The target is a GAF domain-containing protein from Actinomycetes.

Target sequence: MRSRVVPDDGRRAVGRALALGVVGVGGRLDAEPADLAAAVAAVATRHDERTAARLERFAAVPDGAEAWTRDADGVFHRGVLTGGWRHDPDPLAWELDLTHVRPCRWDAAAPPPAVVEAFARGGLNFQRVRRA

Starting nanobody, numbered sequentially along the chain: QLQLVESGGGLVQAGGSMRLSCAASRNIALLPVGWHRQAPGKQRELVAKILVTYKVYADSVKGRFTISRDNTKNTVYLQMNSLKVEDTAVYYCAAYDFIDGEYYWGQGTQVTVSS

Here is the predicted structure of the unmutated complex.
Amino acid sequence: MRSRVVPDDGRRAVGRALALGVVGVGGRLDAEPADLAAAVAAVATRHDERTAARLERFAAVPDGAEAWTRDADGVFHRGVLTGGWRHDPDPLAWELDLTHVRPCRWDAAAPPPAVVEAFARGGLNFQRVRRA
Amino acid sequence: QLQLVESGGGLVQAGGSMRLSCAASRNIALLPVGWHRQAPGKQRELVAKILVTYKVYADSVKGRFTISRDNTKNTVYLQMNSLKVEDTAVYYCAAYDFIDGEYYWGQGTQVTVSS
Repeated sequence: MRSRVVPDDGRRAVGRALALGVVGVGGRLDAEPADLAAAVAAVATRHDERTAARLERFAAVPDGAEAWTRDADGVFHRGVLTGGWRHDPDPLAWELDLTHVRPCRWDAAAPPPAVVEAFARGGLNFQRVRRA
Repeated sequence: QLQLVESGGGLVQAGGSMRLSCAASRNIALLPVGWHRQAPGKQRELVAKILVTYKVYADSVKGRFTISRDNTKNTVYLQMNSLKVEDTAVYYCAAYDFIDGEYYWGQGTQVTVSS
């Protein structure tokens, strides 16, 4: 028996992120950037300055920082960033708008209430937890 | 398309053990695969889920059930030990395939635990 779930690009992107051990932000590019600076500049041109700033901040997050996601079953996962930004050239990454990624070690965990509330509003693939 | 076929269900005495199998029609090595169950009159609930590098269990089965995967056989297993009457349900294998955005379910297999 098969059940079709209404597609949500967020759920597919989260599925990929959990499978590959990454966390990411959007910002599709038409060509492979040489490095982060080129990627930020290209995102600013192709999208807008706000999207470019988001990429720059994402890349600047320290290793060891905590992120959260909720999968298609509603299970929460806690991630720890373990490395620097890279651009994922895979066509599926482009389709899912998950081309700017960082290595992330995921594990299942009970989410704090703020994380539950953030994901209850919808439209959120990943939540970075700020302390204080 | 992904087809999932469960097997291994049946009748077992409380305290006993049983292993369920979920055979997939193609490679599932990167896909999260879960076991869900539905008892009469109750909502379907996640029992266990296996991802590439880790596993998730419902609180009610932790320490008693083990999910595992054999990628050479495209098969996911649920080893159920110390079975209780309240584990009686139809057990479904399910997978969300992020490549096509579809959720796939097996037909279900009945597990009945007698006192």

All structures and outcomes here are computed predictions, with no experiment to confirm them.

Problem. The binder's Tyr104, in CDR3, has no consistent contact with the target. Does aspartate in its place leave predicted affinity intact?

Solution. No, predicted affinity drops sharply, and no reliable binding pose emerges. Target contacts do not explain this; the tyrosine may support the loop's shape.

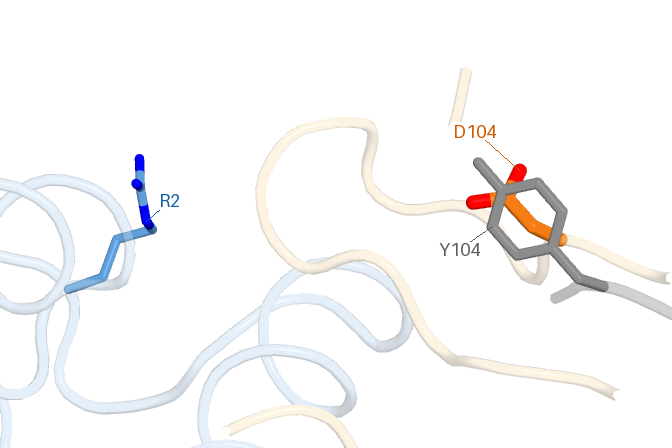
Aspartate (orange) in place of Tyr104 (gray), with target Arg2 (blue). Only one of the repeated predictions is pictured each time, with dashes for its possible hydrogen bonds; the text follows the consensus of the predictions, so the two can differ.

Problem. In CDR2, Tyr54 hydrogen-bonds to target His77 and rests against His77, Trp106, Asp107 and Ala108. Does valine in its place help or hurt?

Solution. It hurts predicted binding. Valine only grazes target residues 106 to 108, and binder Val56 loses contact with Ala108. A short, nonpolar side chain probably lacks both the reach and the hydrogen bond that suit these strands.

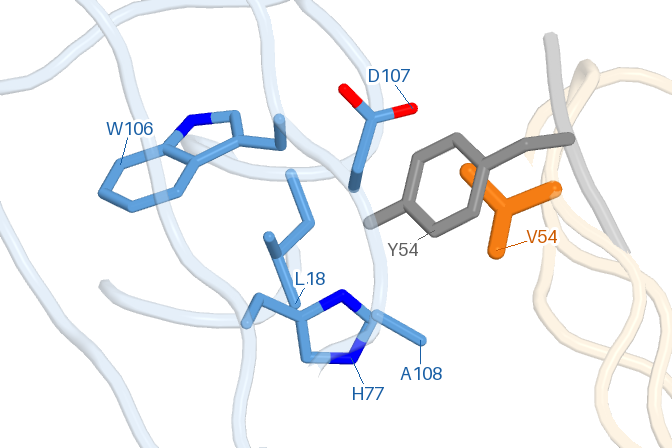
Valine in place of Tyr54, with target His77, Trp106, Asp107 and Ala108.

Problem. What does histidine in place of Tyr54, against the same four target residues, do to binding?

Solution. It strengthens predicted binding, and this variant becomes the working design. Histidine keeps tyrosine's contacts and adds a hydrogen bond to the backbone of target Trp106. That bond, made possible by the ring's nitrogens, plausibly outweighs binder Val56 losing touch with target Ala108.

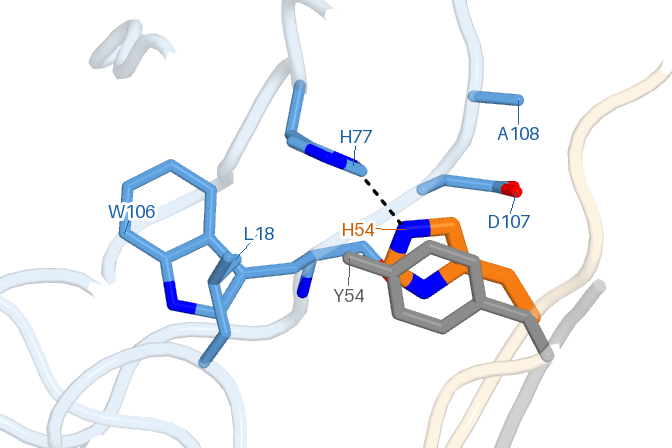
Histidine in place of Tyr54, with target His77, Trp106, Asp107 and Ala108.

Problem. Val56, in CDR2, now touches only target Val75. Would isoleucine in its place strengthen the binder's grip?

Solution. No, the modelled grip is much weaker. Isoleucine keeps Val75 and also reaches target His77 and Ala108, so the contacts alone do not explain the loss. Its extra bulk may crowd the site beside binder His54.

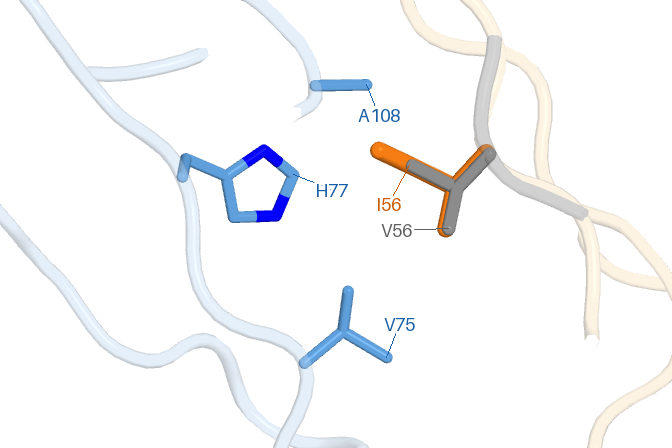
Isoleucine in place of Val56, with target Val75, His77 and Ala108.

Problem. Phe98, in CDR3, lies against target Arg12, Gly15, Arg16, Ala19 and Leu92, and its backbone hydrogen-bonds to Arg12. Does asparagine in its place leave affinity intact?

Solution. No, computed affinity falls steeply, and the binder's placement becomes uncertain. A small polar amide probably cannot cover this helical surface as a broad aromatic ring does.

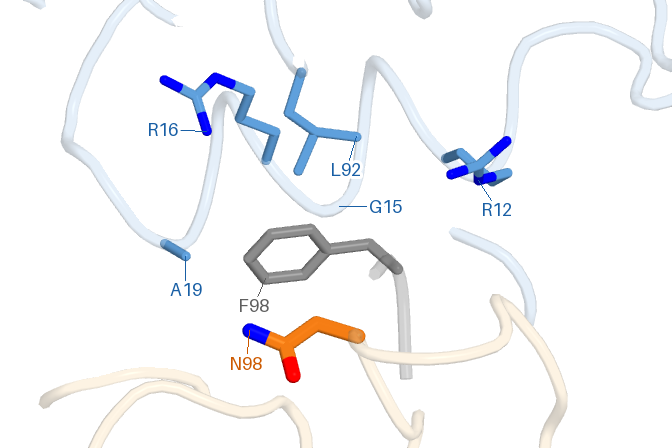
Asparagine in place of Phe98, overlaid on the earlier pose, with target Arg12, Gly15, Arg16, Ala19 and Leu92.

Problem. The binder's His54 hydrogen-bonds to target His77 and the Trp106 backbone, and also meets Asp107 and Ala108. Does asparagine in its place help or hurt?

Solution. It hurts modelled binding. Asparagine only brushes those four residues and makes neither hydrogen bond. Polarity alone seems insufficient without a ring's reach and flat face.

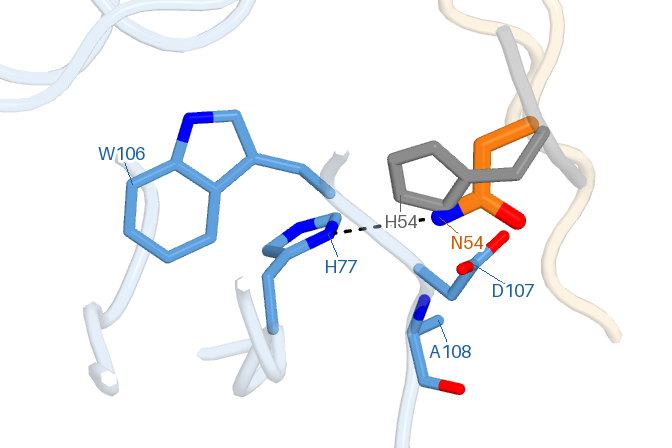
Asparagine in place of His54, with target His77, Trp106, Asp107 and Ala108.

Problem. What does methionine in place of Val56, which sits against target Val75, do to binding?

Solution. It greatly weakens predicted binding, although methionine touches both Val75 and Ala108 on the target. A flexible larger side chain fares as poorly as a branched one, which suggests that room here is limited.

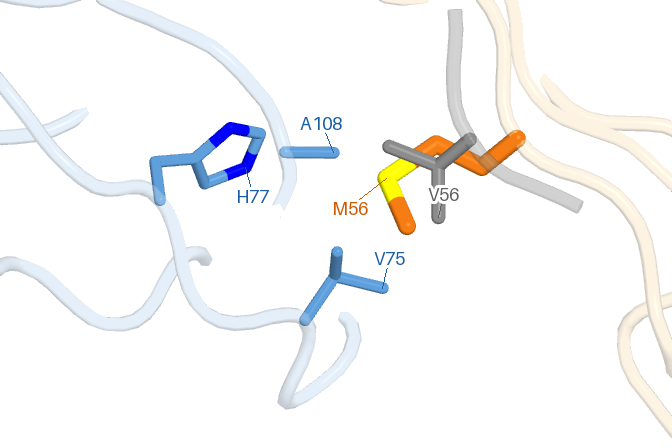
Methionine in place of Val56, with target Val75, His77 and Ala108.

Problem. Gly101, in CDR3, makes only glancing contact with target Arg12. Would tryptophan in its place tighten the grip?

Solution. No, the expected grip is far weaker, with no dependable pose. The loop may need glycine's backbone freedom, or may have no space for so large a ring.

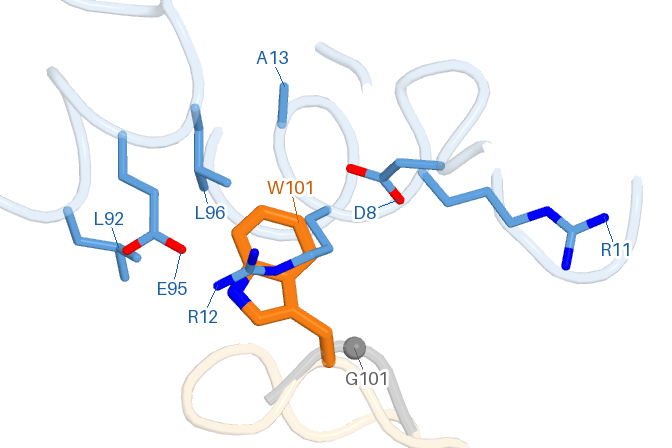
Tryptophan in place of Gly101, overlaid on the earlier pose, with target residues including Arg11, Arg12 and Leu92.

Problem. Tyr96, in CDR3, nestles against target Arg11, Arg12 and Ala72. Does glutamate in its place preserve affinity?

Solution. No, predicted affinity drops a long way, and the complex cannot be modelled with confidence. A negative charge might seem to suit two arginines, but it apparently cannot replace the ring's packing.

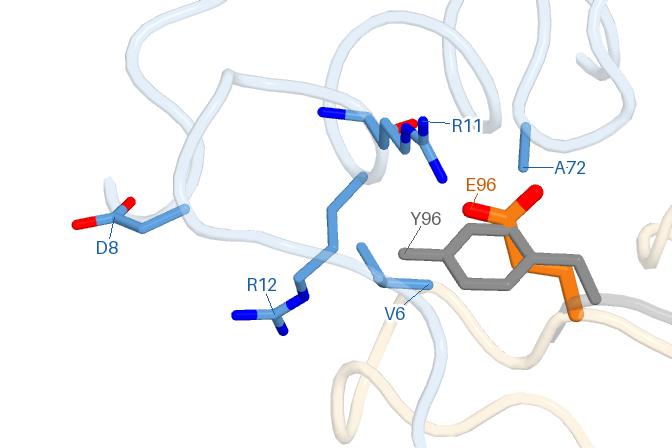
Glutamate in place of Tyr96, with target Arg11, Arg12 and Ala72.

Problem. Does arginine in place of Tyr96, beside the same target arginines and alanine, help or hurt?

Solution. It hurts badly in the prediction, leaving the pose unresolved. Repulsion from the target's arginines could contribute, but since both charges fare poorly, loss of the ring is the simpler inference.

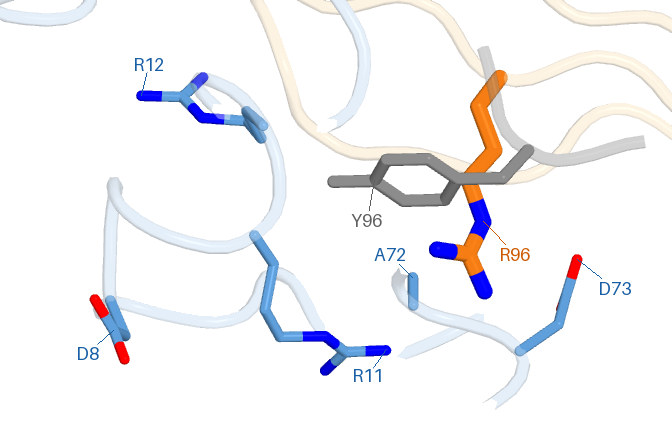
Arginine in place of Tyr96, with target Arg11, Arg12, Ala72 and Asp73.

Problem. What does glutamine in place of Tyr96, again at target Arg11, Arg12 and Ala72, do to binding?

Solution. It weakens computed binding severely, and no trustworthy pose results. Glutamine is neutral, so unwanted charge is unlikely to be the whole explanation at this position.

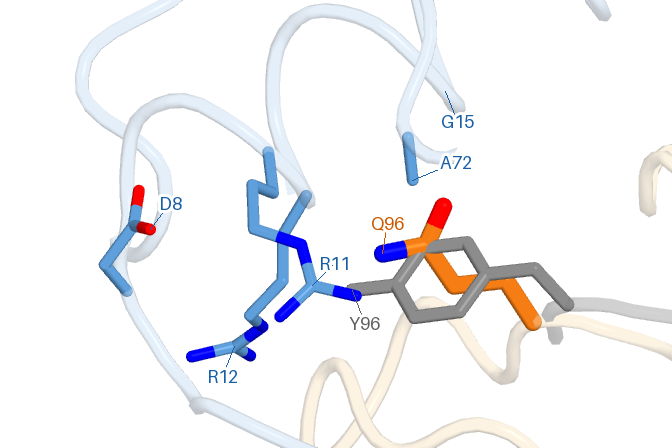
Glutamine in place of Tyr96, with target Arg11, Arg12, Gly15 and Ala72.

Problem. Would tryptophan in place of Tyr96 strengthen the hold on that same target patch?

Solution. No, the predicted hold is much weaker, and the binder again has no settled placement. Being aromatic is evidently not enough: the space probably fits a single ring better than a fused pair.

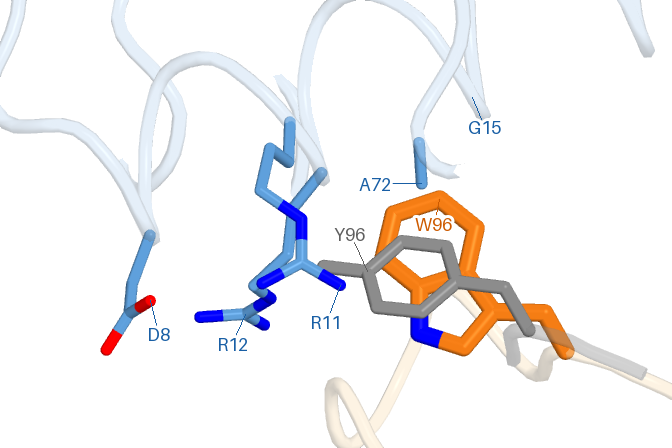
Tryptophan in place of Tyr96, with target Arg11, Arg12, Gly15 and Ala72.

Problem. Val52, in CDR2, leans on target Ala19. Does proline in its place leave affinity intact?

Solution. Predicted affinity actually increases, and the edit joins His54 in the working design. Proline still touches Ala19, while binder Lys49, Val56 and Tyr103 gain packing against target Asp73, Ala108 and Ala72, respectively. Proline restricts the backbone and may hold CDR2 in a shape that seats the whole binder better.

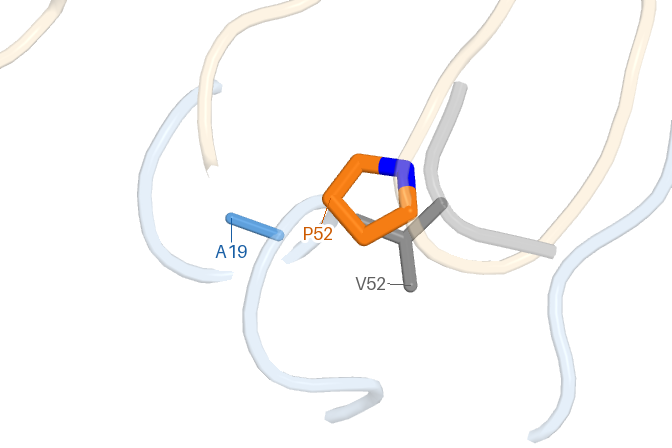
Proline in place of Val52, with target Ala19.

Problem. Ile99, in CDR3, hydrogen-bonds through its backbone to target Arg12. Does serine in its place help or hurt?

Solution. Neither: predicted binding is about the same, and the working design keeps isoleucine. The hydrogen bond survives, though binder Leu51 loses contact with target His77. The position seems to contribute mainly through its backbone, which serine supplies too.

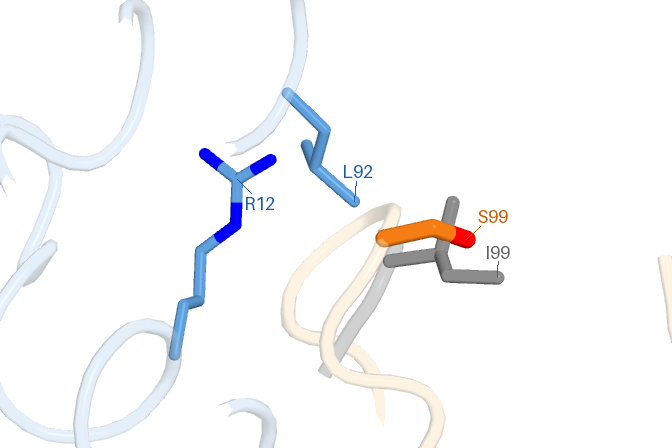
Serine in place of Ile99, with target Arg12 and Leu92.

Problem. The binder's His54 now contacts target His77, Trp106 and Asp107, with both its hydrogen bonds present. What does leucine in its place do to binding?

Solution. It greatly weakens modelled binding. Leucine retains only the packing against Trp106, and binder Leu51 parts from target His77. As with valine, a nonpolar side chain probably cannot stand in for a hydrogen-bonding ring.

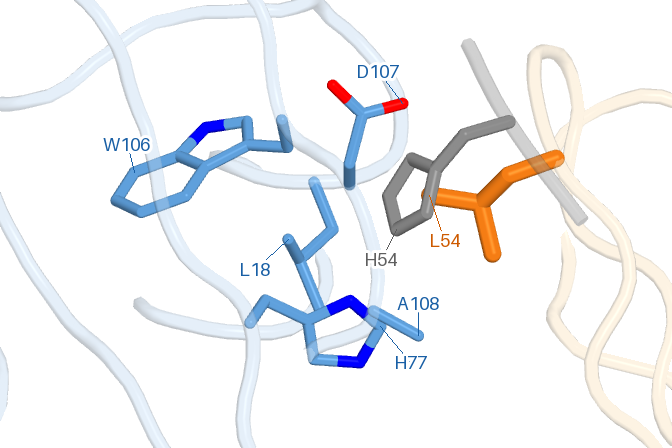
Leucine in place of His54, with target His77, Trp106, Asp107 and Ala108.

Problem. The binder's Tyr96 still rests on target Arg11, Arg12 and Ala72. Would phenylalanine in its place strengthen the grip?

Solution. No, predicted binding stays roughly where it was, and tyrosine is retained. Phenylalanine makes the same contacts, suggesting that the six-membered ring matters and the hydroxyl adds little.

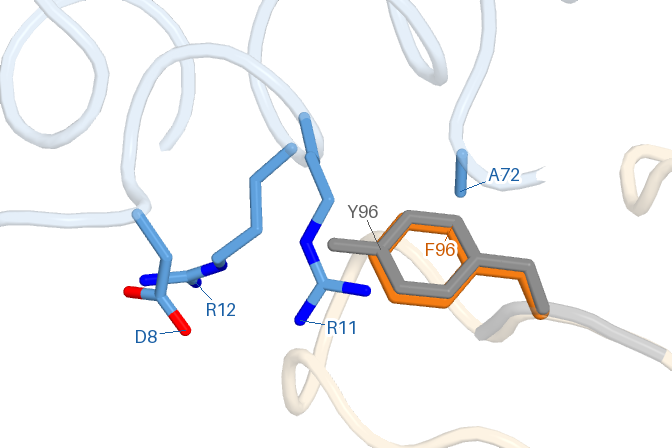
Phenylalanine in place of Tyr96, with target Arg11, Arg12 and Ala72.

Problem. The binder's Phe98 covers target Arg12, Gly15, Arg16, Ala19 and Leu92, with its backbone hydrogen-bonded to Arg12. Does tryptophan in its place leave affinity unchanged?

Solution. No, computed affinity rises, and the edit is carried forward. Tryptophan keeps all those contacts, and binder Ile99 now reaches target Leu92. The larger ring probably fills more of the space over the small Gly15 and Ala19.

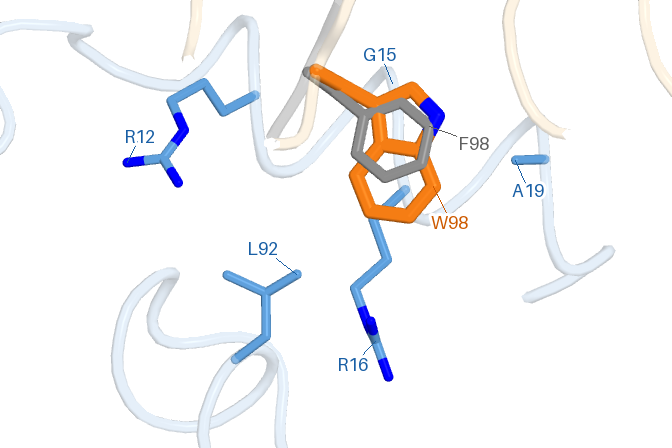
Tryptophan in place of Phe98, with target Arg12, Gly15, Arg16, Ala19 and Leu92.

The best design overall has proline in place of Val52, histidine in place of Tyr54 and tryptophan in place of Phe98. It is predicted to bind far better than the starting nanobody, with a confidently modelled interface.

Final sequence: QLQLVESGGGLVQAGGSMRLSCAASRNIALLPVGWHRQAPGKQRELVAKILPTHKVYADSVKGRFTISRDNTKNTVYLQMNSLKVEDTAVYYCAAYDWIDGEYYWGQGTQVTVSS

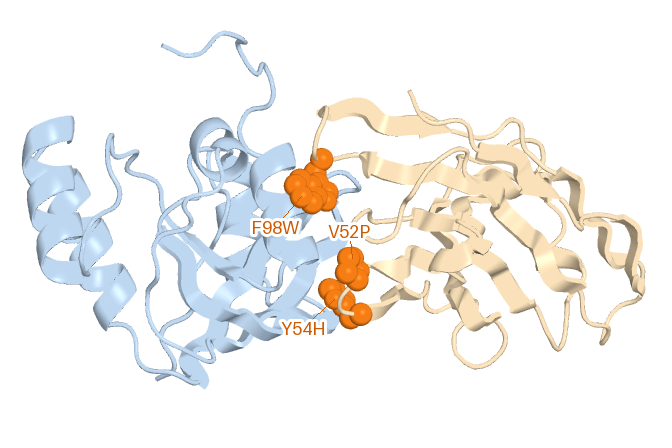
The final complex, with the target pale blue, the binder pale orange and the side chains that differ from the start as orange spheres.

Against the target's helices, the predictions favor two aromatic residues in CDR3: a broad ring at 98, preferably tryptophan, and tyrosine or phenylalanine at 96. The backbones of binder residues 98 and 99 hydrogen-bond to target Arg12, and 99 tolerates serine. In CDR2, they favor proline at 52, a compact valine at 56 and a hydrogen-bonding ring at 54, where histidine engages both target His77 and the Trp106 backbone. The final model also has binder Lys49 forming salt bridges with target Asp71 and Asp73, binder Tyr103 hydrogen-bonding to Asp73, and binder Leu51 and Thr53 meeting target Leu18, though no variant tests these positions.

The predictions disfavor aliphatic or small amide side chains at 54, extra bulk at 56, anything charged, ringless or oversized at 96, asparagine at 98, tryptophan at 101 and aspartate at 104. Touching more of the target does not guarantee better predicted binding, and a residue with little target contact is not necessarily free to change.